# A nanobody against a chymotrypsin-like protein

The target is chymotrypsin-2-like isoform X1 from Ceratosolen solmsi marchali, possibly a single domain of it.

Target sequence: MRINHLNPDPQMDHICMGSLISRKHILTSEHCISTESPEGIQIIVGSTNLYEGNAYFIYWWISYDQWATVREIQLEFLENDVAIIRLLNIVPATINLARISAGHNTDFYNIVVQTVGWGSENDSVANNRLQAVSLRVITKENCESRIGRLLNQEIYIEEQQTVCTIANPYALLSWGDSGGPLLNANSIIAINRGICPEVALGDPNVVNYHIGIAYYRPFILELLYFSCT

Starting nanobody: QVQLQESGGGLVQAGGSLRLSCAASGNISSITSSGWYRQAPGKEREFVAGIKSTGRTNYADSVKGRFTISRDNAKNTVYLQMNSLKPEDTAVYYCAVLVVTFTGPIRFANYWGQGTQVTVSS

The two are predicted to dock like this:
Amino acid sequence: MRINHLNPDPQMDHICMGSLISRKHILTSEHCISTESPEGIQIIVGSTNLYEGNAYFIYWWISYDQWATVREIQLEFLENDVAIIRLLNIVPATINLARISAGHNTDFYNIVVQTVGWGSENDSVANNRLQAVSLRVITKENCESRIGRLLNQEIYIEEQQTVCTIANPYALLSWGDSGGPLLNANSIIAINRGICPEVALGDPNVVNYHIGIAYYRPFILELLYFSCT
Amino acid sequence: QVQLQESGGGLVQAGGSLRLSCAASGNISSITSSGWYRQAPGKEREFVAGIKSTGRTNYADSVKGRFTISRDNAKNTVYLQMNSLKPEDTAVYYCAVLVVTFTGPIRFANYWGQGTQVTVSS
């Protein structure tokens, strides 16, 4: 399984993506769900058409930050932006699960990878069909150089947390692609976060920003195998 | 864009105190988190303390109970009060902020100060 949906109705209600990583768990970014009540969100599963698939509802969700606090693990970054959703009902085995990569972020440098999404050029309108995009993972230094040039400042990238990508031809993550997967060989290597920097729109040095899965693997695995809540 | 100006670094004896300041200017309304990192020679930059726009604070274990992060919203300034300083606190301290913009694709930037040296002598 590669793709999850949010929304009962239409291109206007789509907000974010996630990945089904168990029969009842969705991996996504925290910013996708933290501003809405759980009852205000539907998770659509099982179709490449935005108007199809089956609706699932949130039972609970937990962010990395909340999990780390309960576990007395110190936070090492200003923001983590990772969350797991537990669905109220299980998803049937006819729907494929997404796999988690065992690799580290640096293992993917200069590799062509894929993402999928419903996002569009319009801020409030999703595409009707799921779209796949090929991206290239760039090094920390290349990412810092691109963003630093645009901002005319020195920029530091947390290599353990952040994966940067570009496309050829040029492509950016769009509205509603957040929370979805960055994939290598059908395994999740990162979570789509957004674009960077917040200025200089249309400049080819703007990059896609992803949350690398490797740092968060202990959180994900605990929630998959030991969570009753 | 956001610009950050750090101040308050210097030389201090072990057991002493310093207060670091980070003044933010530019498009400051989009800042969602502010904090401090530090980097000692030959080491990776490490998180020290953070404060979210909600007021929630977080600390590295090595500084918990000794350092306090705070924010003055009227001055757009973040402070790091450093008490009971140790030689291992010697590093360049960097102010950092996260900017998030929700117009169009969600947009991020981490902005950094140029760093301020803190040296703790034994």
């Amino acid at each position: 399984m590669r793709i999850n949906h949010l929304n009962p109705d239409p291109q206007m209600d789509h907000i974010c993506m996630g990945s089904l990583i168990s029969r009842k768990h969705i991996l996504t970014s925290e910013h996708c769900i933290s501003t809405e009540s759980p009852e205000g969100i539907q998770i659509i599963v099982g179709s490449t058409n935005l108007y199809e698939g089956n609706a699932y509802f949130i039972y609970w969700w937990i962010s990395y930050d909340q999990w780390a606090t309960v576990r007395e693990i110190q936070l090492e970054f200003l923001e983590n932006d990772v969350a797991i959703i537990r669905l109220l009902n299980i998803v049937p085995a006819t729907i494929n699960l997404a796999r988690i990569s065992a690799g580290h972020n640096t293992d993917f440098y200069n590799i062509v990878v894929q993402t999928v999404g419903w996002g569009s050029e319009n801020d409030s309108v999703a595409n009707n069909r799921l779209q796949a995009v090929s991206l290239r993972v760039i090094t920390k230094e290349n990412c810092e150089s691109r963003i630093g040039r645009l901002l005319n400042q020195e920029i530091y990238i947390e290599e353990q947390q952040t994966v940067c990508t570009i496309a050829n031809p040029y492509a950016l993550l769009s509205w509603g692609d957040s929370g979805g997967p960055l994939l290598n060989a059908n395994s999740i290597i990162a979570i789509n976060r957004g674009i960077c920097p917040e200025v200089a729109l249309g400049d080819p040095n703007v990059v896609n920003y992803h949350i690398g899965i490797a740092y968060y693997r202990p959180f994900i695995l605990e929630l998959l195998y030991f969570s009753c809540t | 864009q956001v610009q950050l100006q750090e101040s308050g670094g210097g030389l201090v004896q072990a057991g002493g105190s310093l207060r670091l300041s980070c003044a933010a200017s530019g498009n400051i309304s989009s800042i969602t988190s502010s904090g401090w990192y530090r980097q000692a020679p030959g080491k990776e930059r490490e998180f020290v303390a953070g404060i979210k726009s909600t007021g929630r604070t977080n600390y590295a274990d090595s500084v918990k109970g000794r350092f306090t992060i705070s924010r003055d919203n009227a001055k757009n300034t973040v402070y790091l009060q450093m008490n009971s300083l140790k030689p291992e606190d010697t590093a360049v301290y960097y102010c950092a902020v996260l900017v998030v913009t929700f117009t169009g694709p969600i947009r991020f930037a981490n902005y950094w100060g140029q760093g301020t040296q803190v040296t703790v002598s034994s």

The site is mostly loops around the target's R193–C196 strand, and numbering is sequential along each chain. Every structure and binding effect described here is computed, not measured.

The nanobody's CDR3 runs along that strand, with I106 and F108 hydrogen bonding backbone to backbone with target I195. Framework residues Y37 and F47 cover target L78, while W112 meets target Y156. In CDR2, K52 and R56 form salt bridges with target D65.

## CDR3 along the target strand

The mutant I106V, F108V, Y111S is expected to be a much weaker binder than the start. It shrinks both strand-pairing residues and removes the tyrosine that hydrogen bonds to target E198. No reliable pose emerges, so the damage cannot be traced to one substitution.

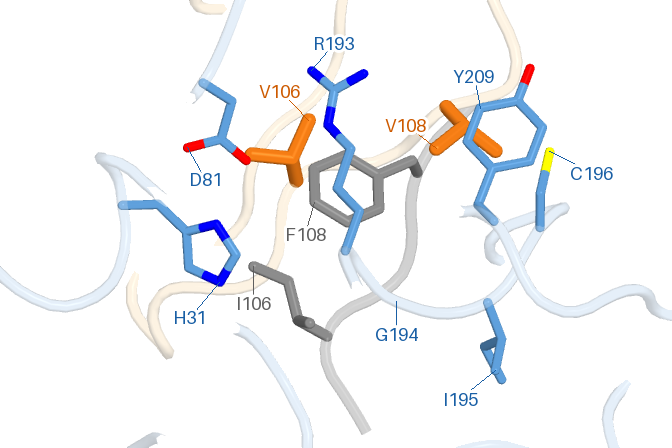
F108V and I106V, laid onto the earlier pose near target H31, R193 and I195, with old side chains gray, new ones orange and target residues blue. In every panel, a dashed line is a polar contact in that particular model; only those that persist from model to model count as bonds in the text.

With V97A and F108G, a much weaker binder is again expected. Position 97 only grazes target L78 either way. Glycine at 108 gives up the ring's contact with target R193 and G194, and the backbone bond to I195 goes too, suggesting that the side chain helps hold the pairing in place.

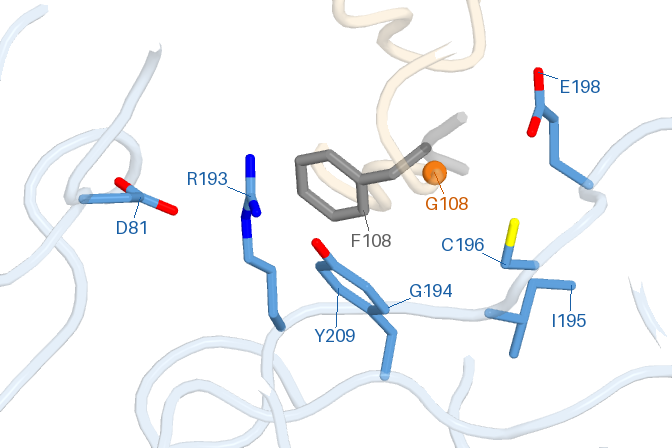
F108G beside target R193, G194 and I195.

L98F with F108E is also expected to be a much weaker binder. F98 keeps leucine's contact with target E79 and reaches R193. E108 forms no salt bridge with that arginine and loses the backbone bond to target I195. A carboxylate is probably a poor replacement for a broad ring here.

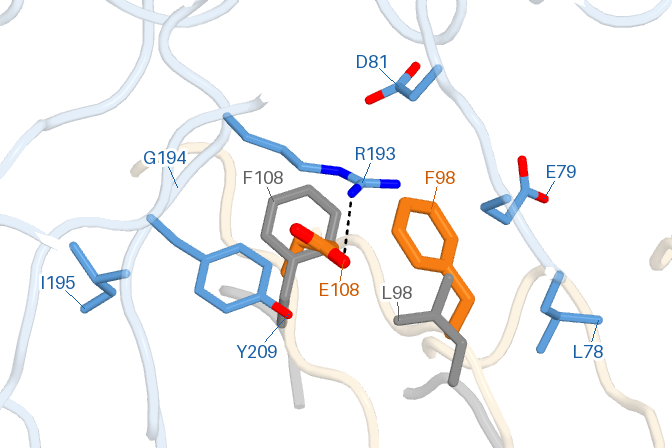
F108E and L98F among target E79, R193 and I195.

## CDR2 and the CDR3 stretch near target E198

Combining R56E and R107I gives what is expected to be a much weaker binder. Position 56 loses its salt bridge to target D65, and the new negative charge may repel that aspartate. I107 still touches target I195 and E198, but lacks arginine's reach to L201 and its positive charge.

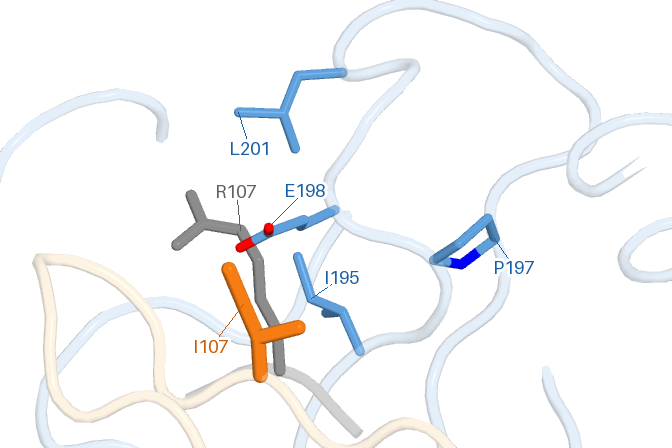
R107I with target I195, E198 and L201.

The expectation for R56K, F108Y, N110S is a much weaker binder as well. K56 keeps the charge but not the bridge to target D65. Y108 hydrogen bonds to target R193 and touches Y209, yet loses the backbone pairing with I195, perhaps because its hydroxyl shifts the ring. Position 110 stays peripheral.

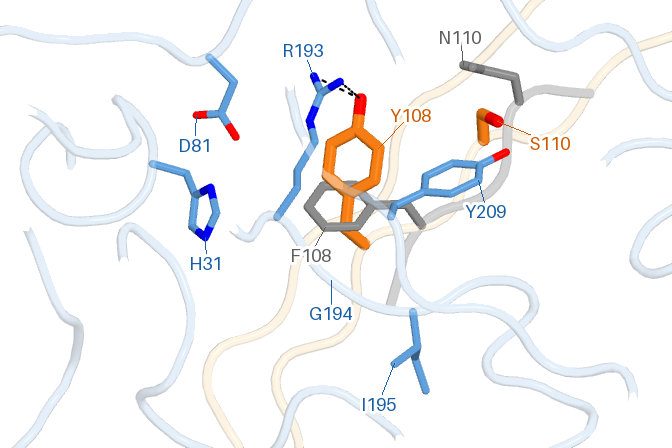
F108Y and N110S near target R193, I195 and Y209.

R107G plus A109F is expected to make a weaker binder. F109 trades alanine's contact with target P197 for a hydrophobic patch of I147, L151, I155 and C196. Glycine, meanwhile, gives up most of what R107 did against target I195, E198 and L201, which may outweigh any benefit from the ring.

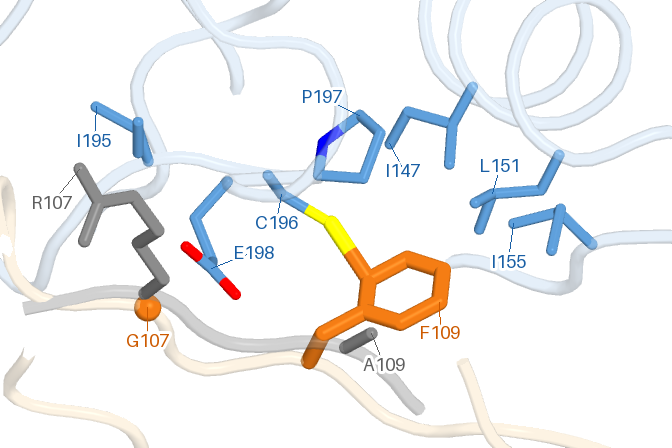
A109F and R107G with target L151, I155, I195 and E198.

## Around the CDR loops

The P105L, Y111S mutant is expected to be a much weaker binder. P105 rests against target S174 and I195 and may stiffen the loop, while Y111 lies across target L151, Q153 and E198. The mutant cannot be placed reliably, leaving the cause open.

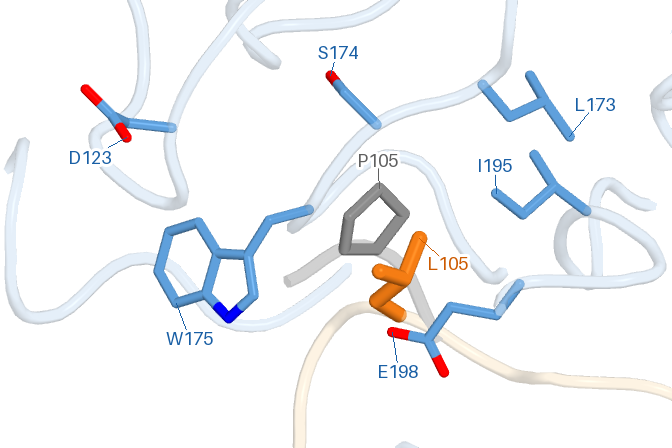
P105L near target S174, W175 and I195.

A much weaker binder is expected from K52Y and I106M. Tyrosine cannot reproduce lysine's salt bridges to target D65 and E79, and methionine puts a longer, flexible chain where isoleucine meets target H31. Either could matter, but there is no dependable pose to inspect.

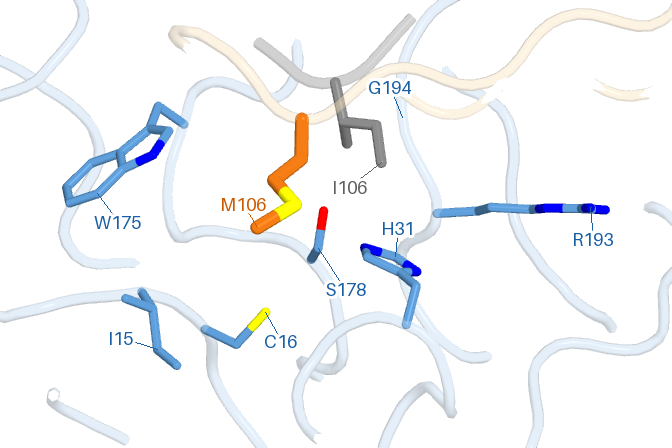
I106M among target H31, S178 and G194.

S34Q together with Y111L is likewise expected to be a much weaker binder, with an uncertain pose. S34 only brushes target L78, and glutamine needs more room. Leucine keeps position 111 hydrophobic but lacks both the ring and a hydroxyl to offer target E198.

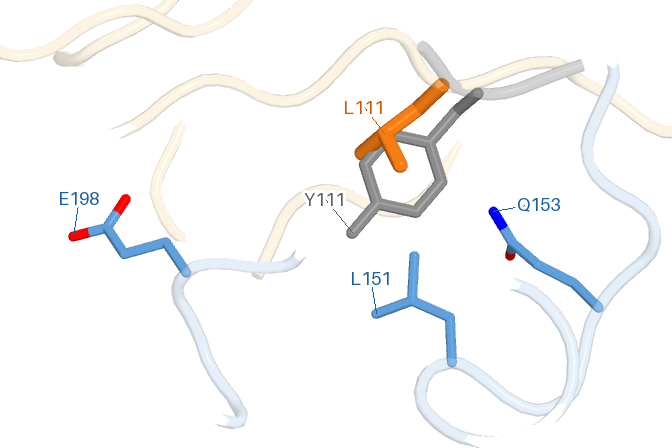
Y111L beside target L151, Q153 and E198.

G50S, G104D and N110K yield a mutant expected to be a much weaker binder, again without a trustworthy pose. The original residues make only slight contact, so lost interactions explain little. Aspartate at 104 would sit near target D123, where repulsion is plausible.

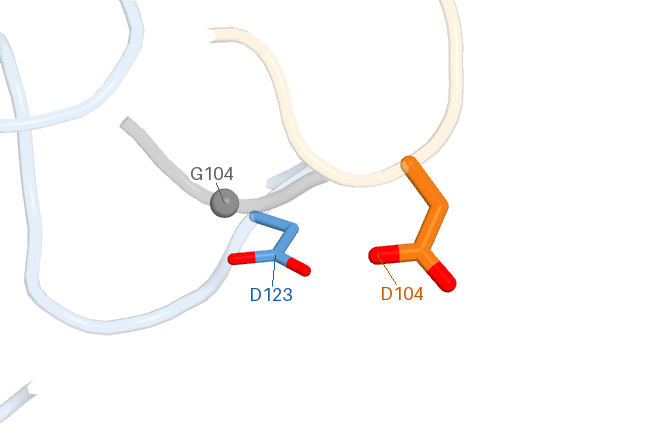
G104D, laid onto the earlier pose, near target D123.

For V99L, T101D, Y111H, the expected result is a much weaker binder. All three positions border target E198: leucine adds bulk, aspartate brings a like charge, and histidine is shorter than the hydrogen-bonding tyrosine. With no settled pose, these remain possible reasons only. The start is still the best design so far.

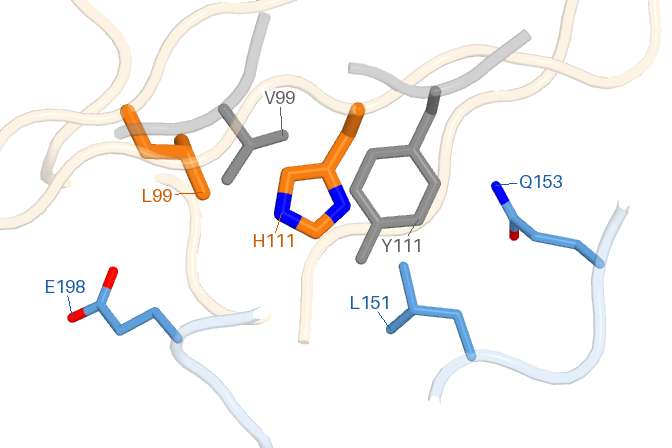
Y111H and V99L with target L151, Q153 and E198.

## The CDR3 tip and target D123, S174 and W175

The N58S, G104N mutant is expected to be a stronger binder and becomes the best design so far. S58 loosens the contact with target L75. Where glycine only skimmed the target, N104 lies against W175 and hydrogen bonds to its backbone. That new contact from a neutral amide is the likelier source of the gain, though neither substitution is tested alone.

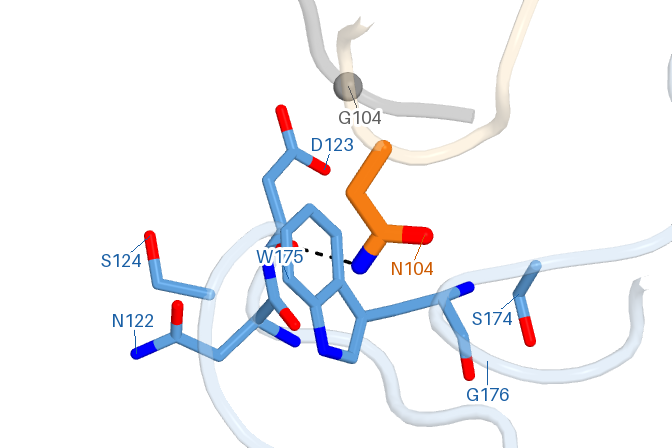
G104N among target D123, S174 and W175.

Adding T101R, F102R and I106N is expected to give a stronger binder still, and all three are carried forward. N106 leaves target H31 but keeps the backbone pairing with I195, touches G194 and hydrogen bonds to the backbone of S174. R101 settles against target E198, while R102 makes no lasting contact. Binder P105 gains a backbone hydrogen bond to target R193, and binder S33 lets go of target E79. The added polar contacts and positive charge may both help.

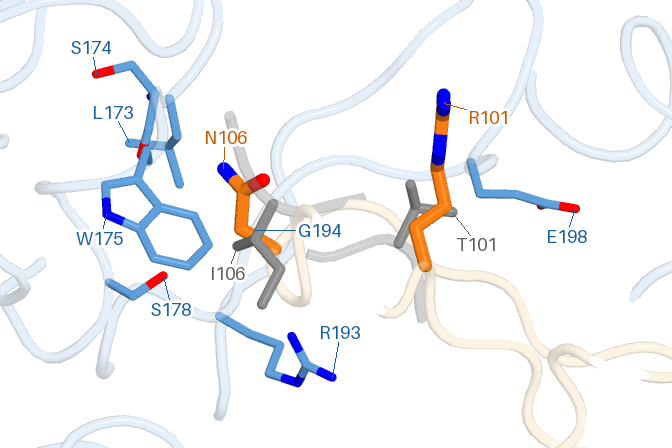
I106N and T101R with target S174, G194 and E198.

N104W with R107V is expected to be a much weaker binder than the best design so far. W104 leaves target W175 for D123 and S124, hydrogen bonding to the D123 backbone. V107 retains target E198 but loses I195 and L201. New bonds, including a salt bridge from binder R101 to target E198, apparently do not compensate, and both substitutions are dropped.

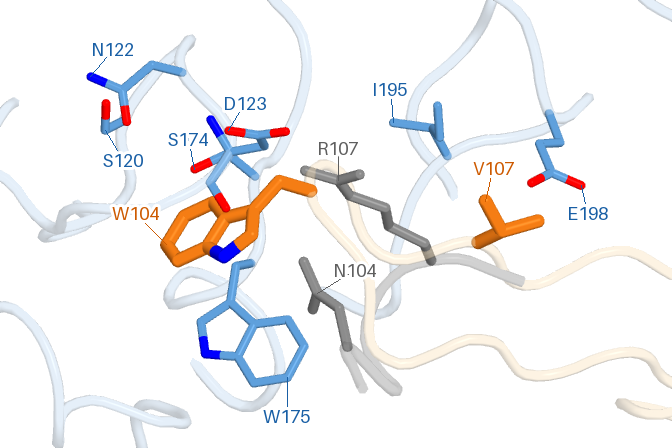
N104W and R107V, with the old binder laid onto the new pose, near target D123, W175 and I195.

The R107K, N110I mutant is expected to be a stronger binder than the best design so far, and replaces it. Lysine preserves arginine's contacts with target I195, E198 and L201 and adds a salt bridge to D123. I110 grazes target L78, I155 and Y209 just as asparagine did, so the contacts point to lysine, without isolating it.

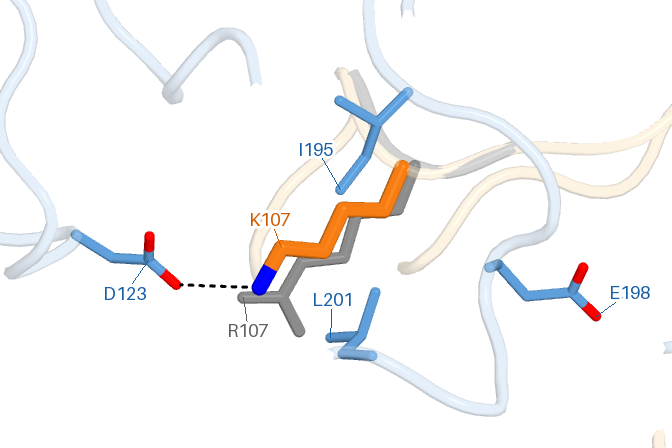
R107K with target D123, I195, E198 and L201.

## The interface as a whole

The best design overall carries N58S, T101R, F102R, G104N, I106N, R107K and N110I. It is expected to be a much stronger binder than the start, and its interface is modelled with confidence.

Final nanobody: QVQLQESGGGLVQAGGSLRLSCAASGNISSITSSGWYRQAPGKEREFVAGIKSTGRTSYADSVKGRFTISRDNAKNTVYLQMNSLKPEDTAVYYCAVLVVRRTNPNKFAIYWGQGTQVTVSS

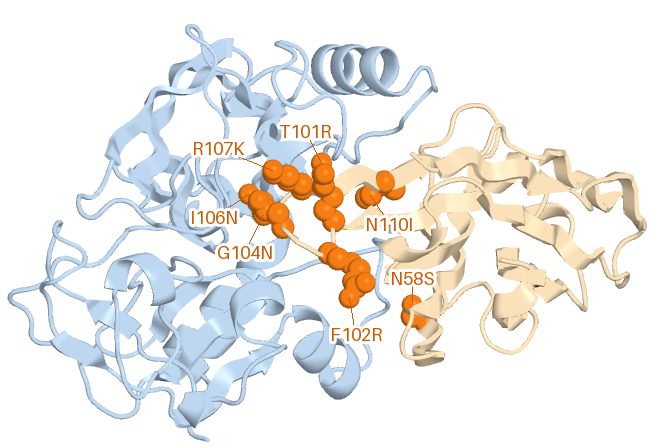
The final complex, with the target pale blue, the binder pale orange and side chains that differ from the start as orange spheres.

The predictions favor a CDR3 that pairs its backbone with target I195 through positions 106 and 108. They favor keeping F108 against target R193 and G194, and Y111 across target L151, Q153 and E198. Every mutant replacing either ring is expected to be a much weaker binder, although each carries other substitutions too. Binder Y37, F47 and W112 keep aromatic contact with the loops around target L78 and Y156, and K52 keeps its bridge to target D65.

At the tip, the predictions favor small, neutral hydrogen-bonding side chains: asparagine at 104 between target D123 and W175, and at 106 beside target S174. Long, positive side chains suit 101, next to target E198, and 107, where lysine spans target I195 and L201 and meets D123. They argue against short, uncharged residues at 107, a bulky ring at 104, and new acidic residues facing target D65, D123 or E198.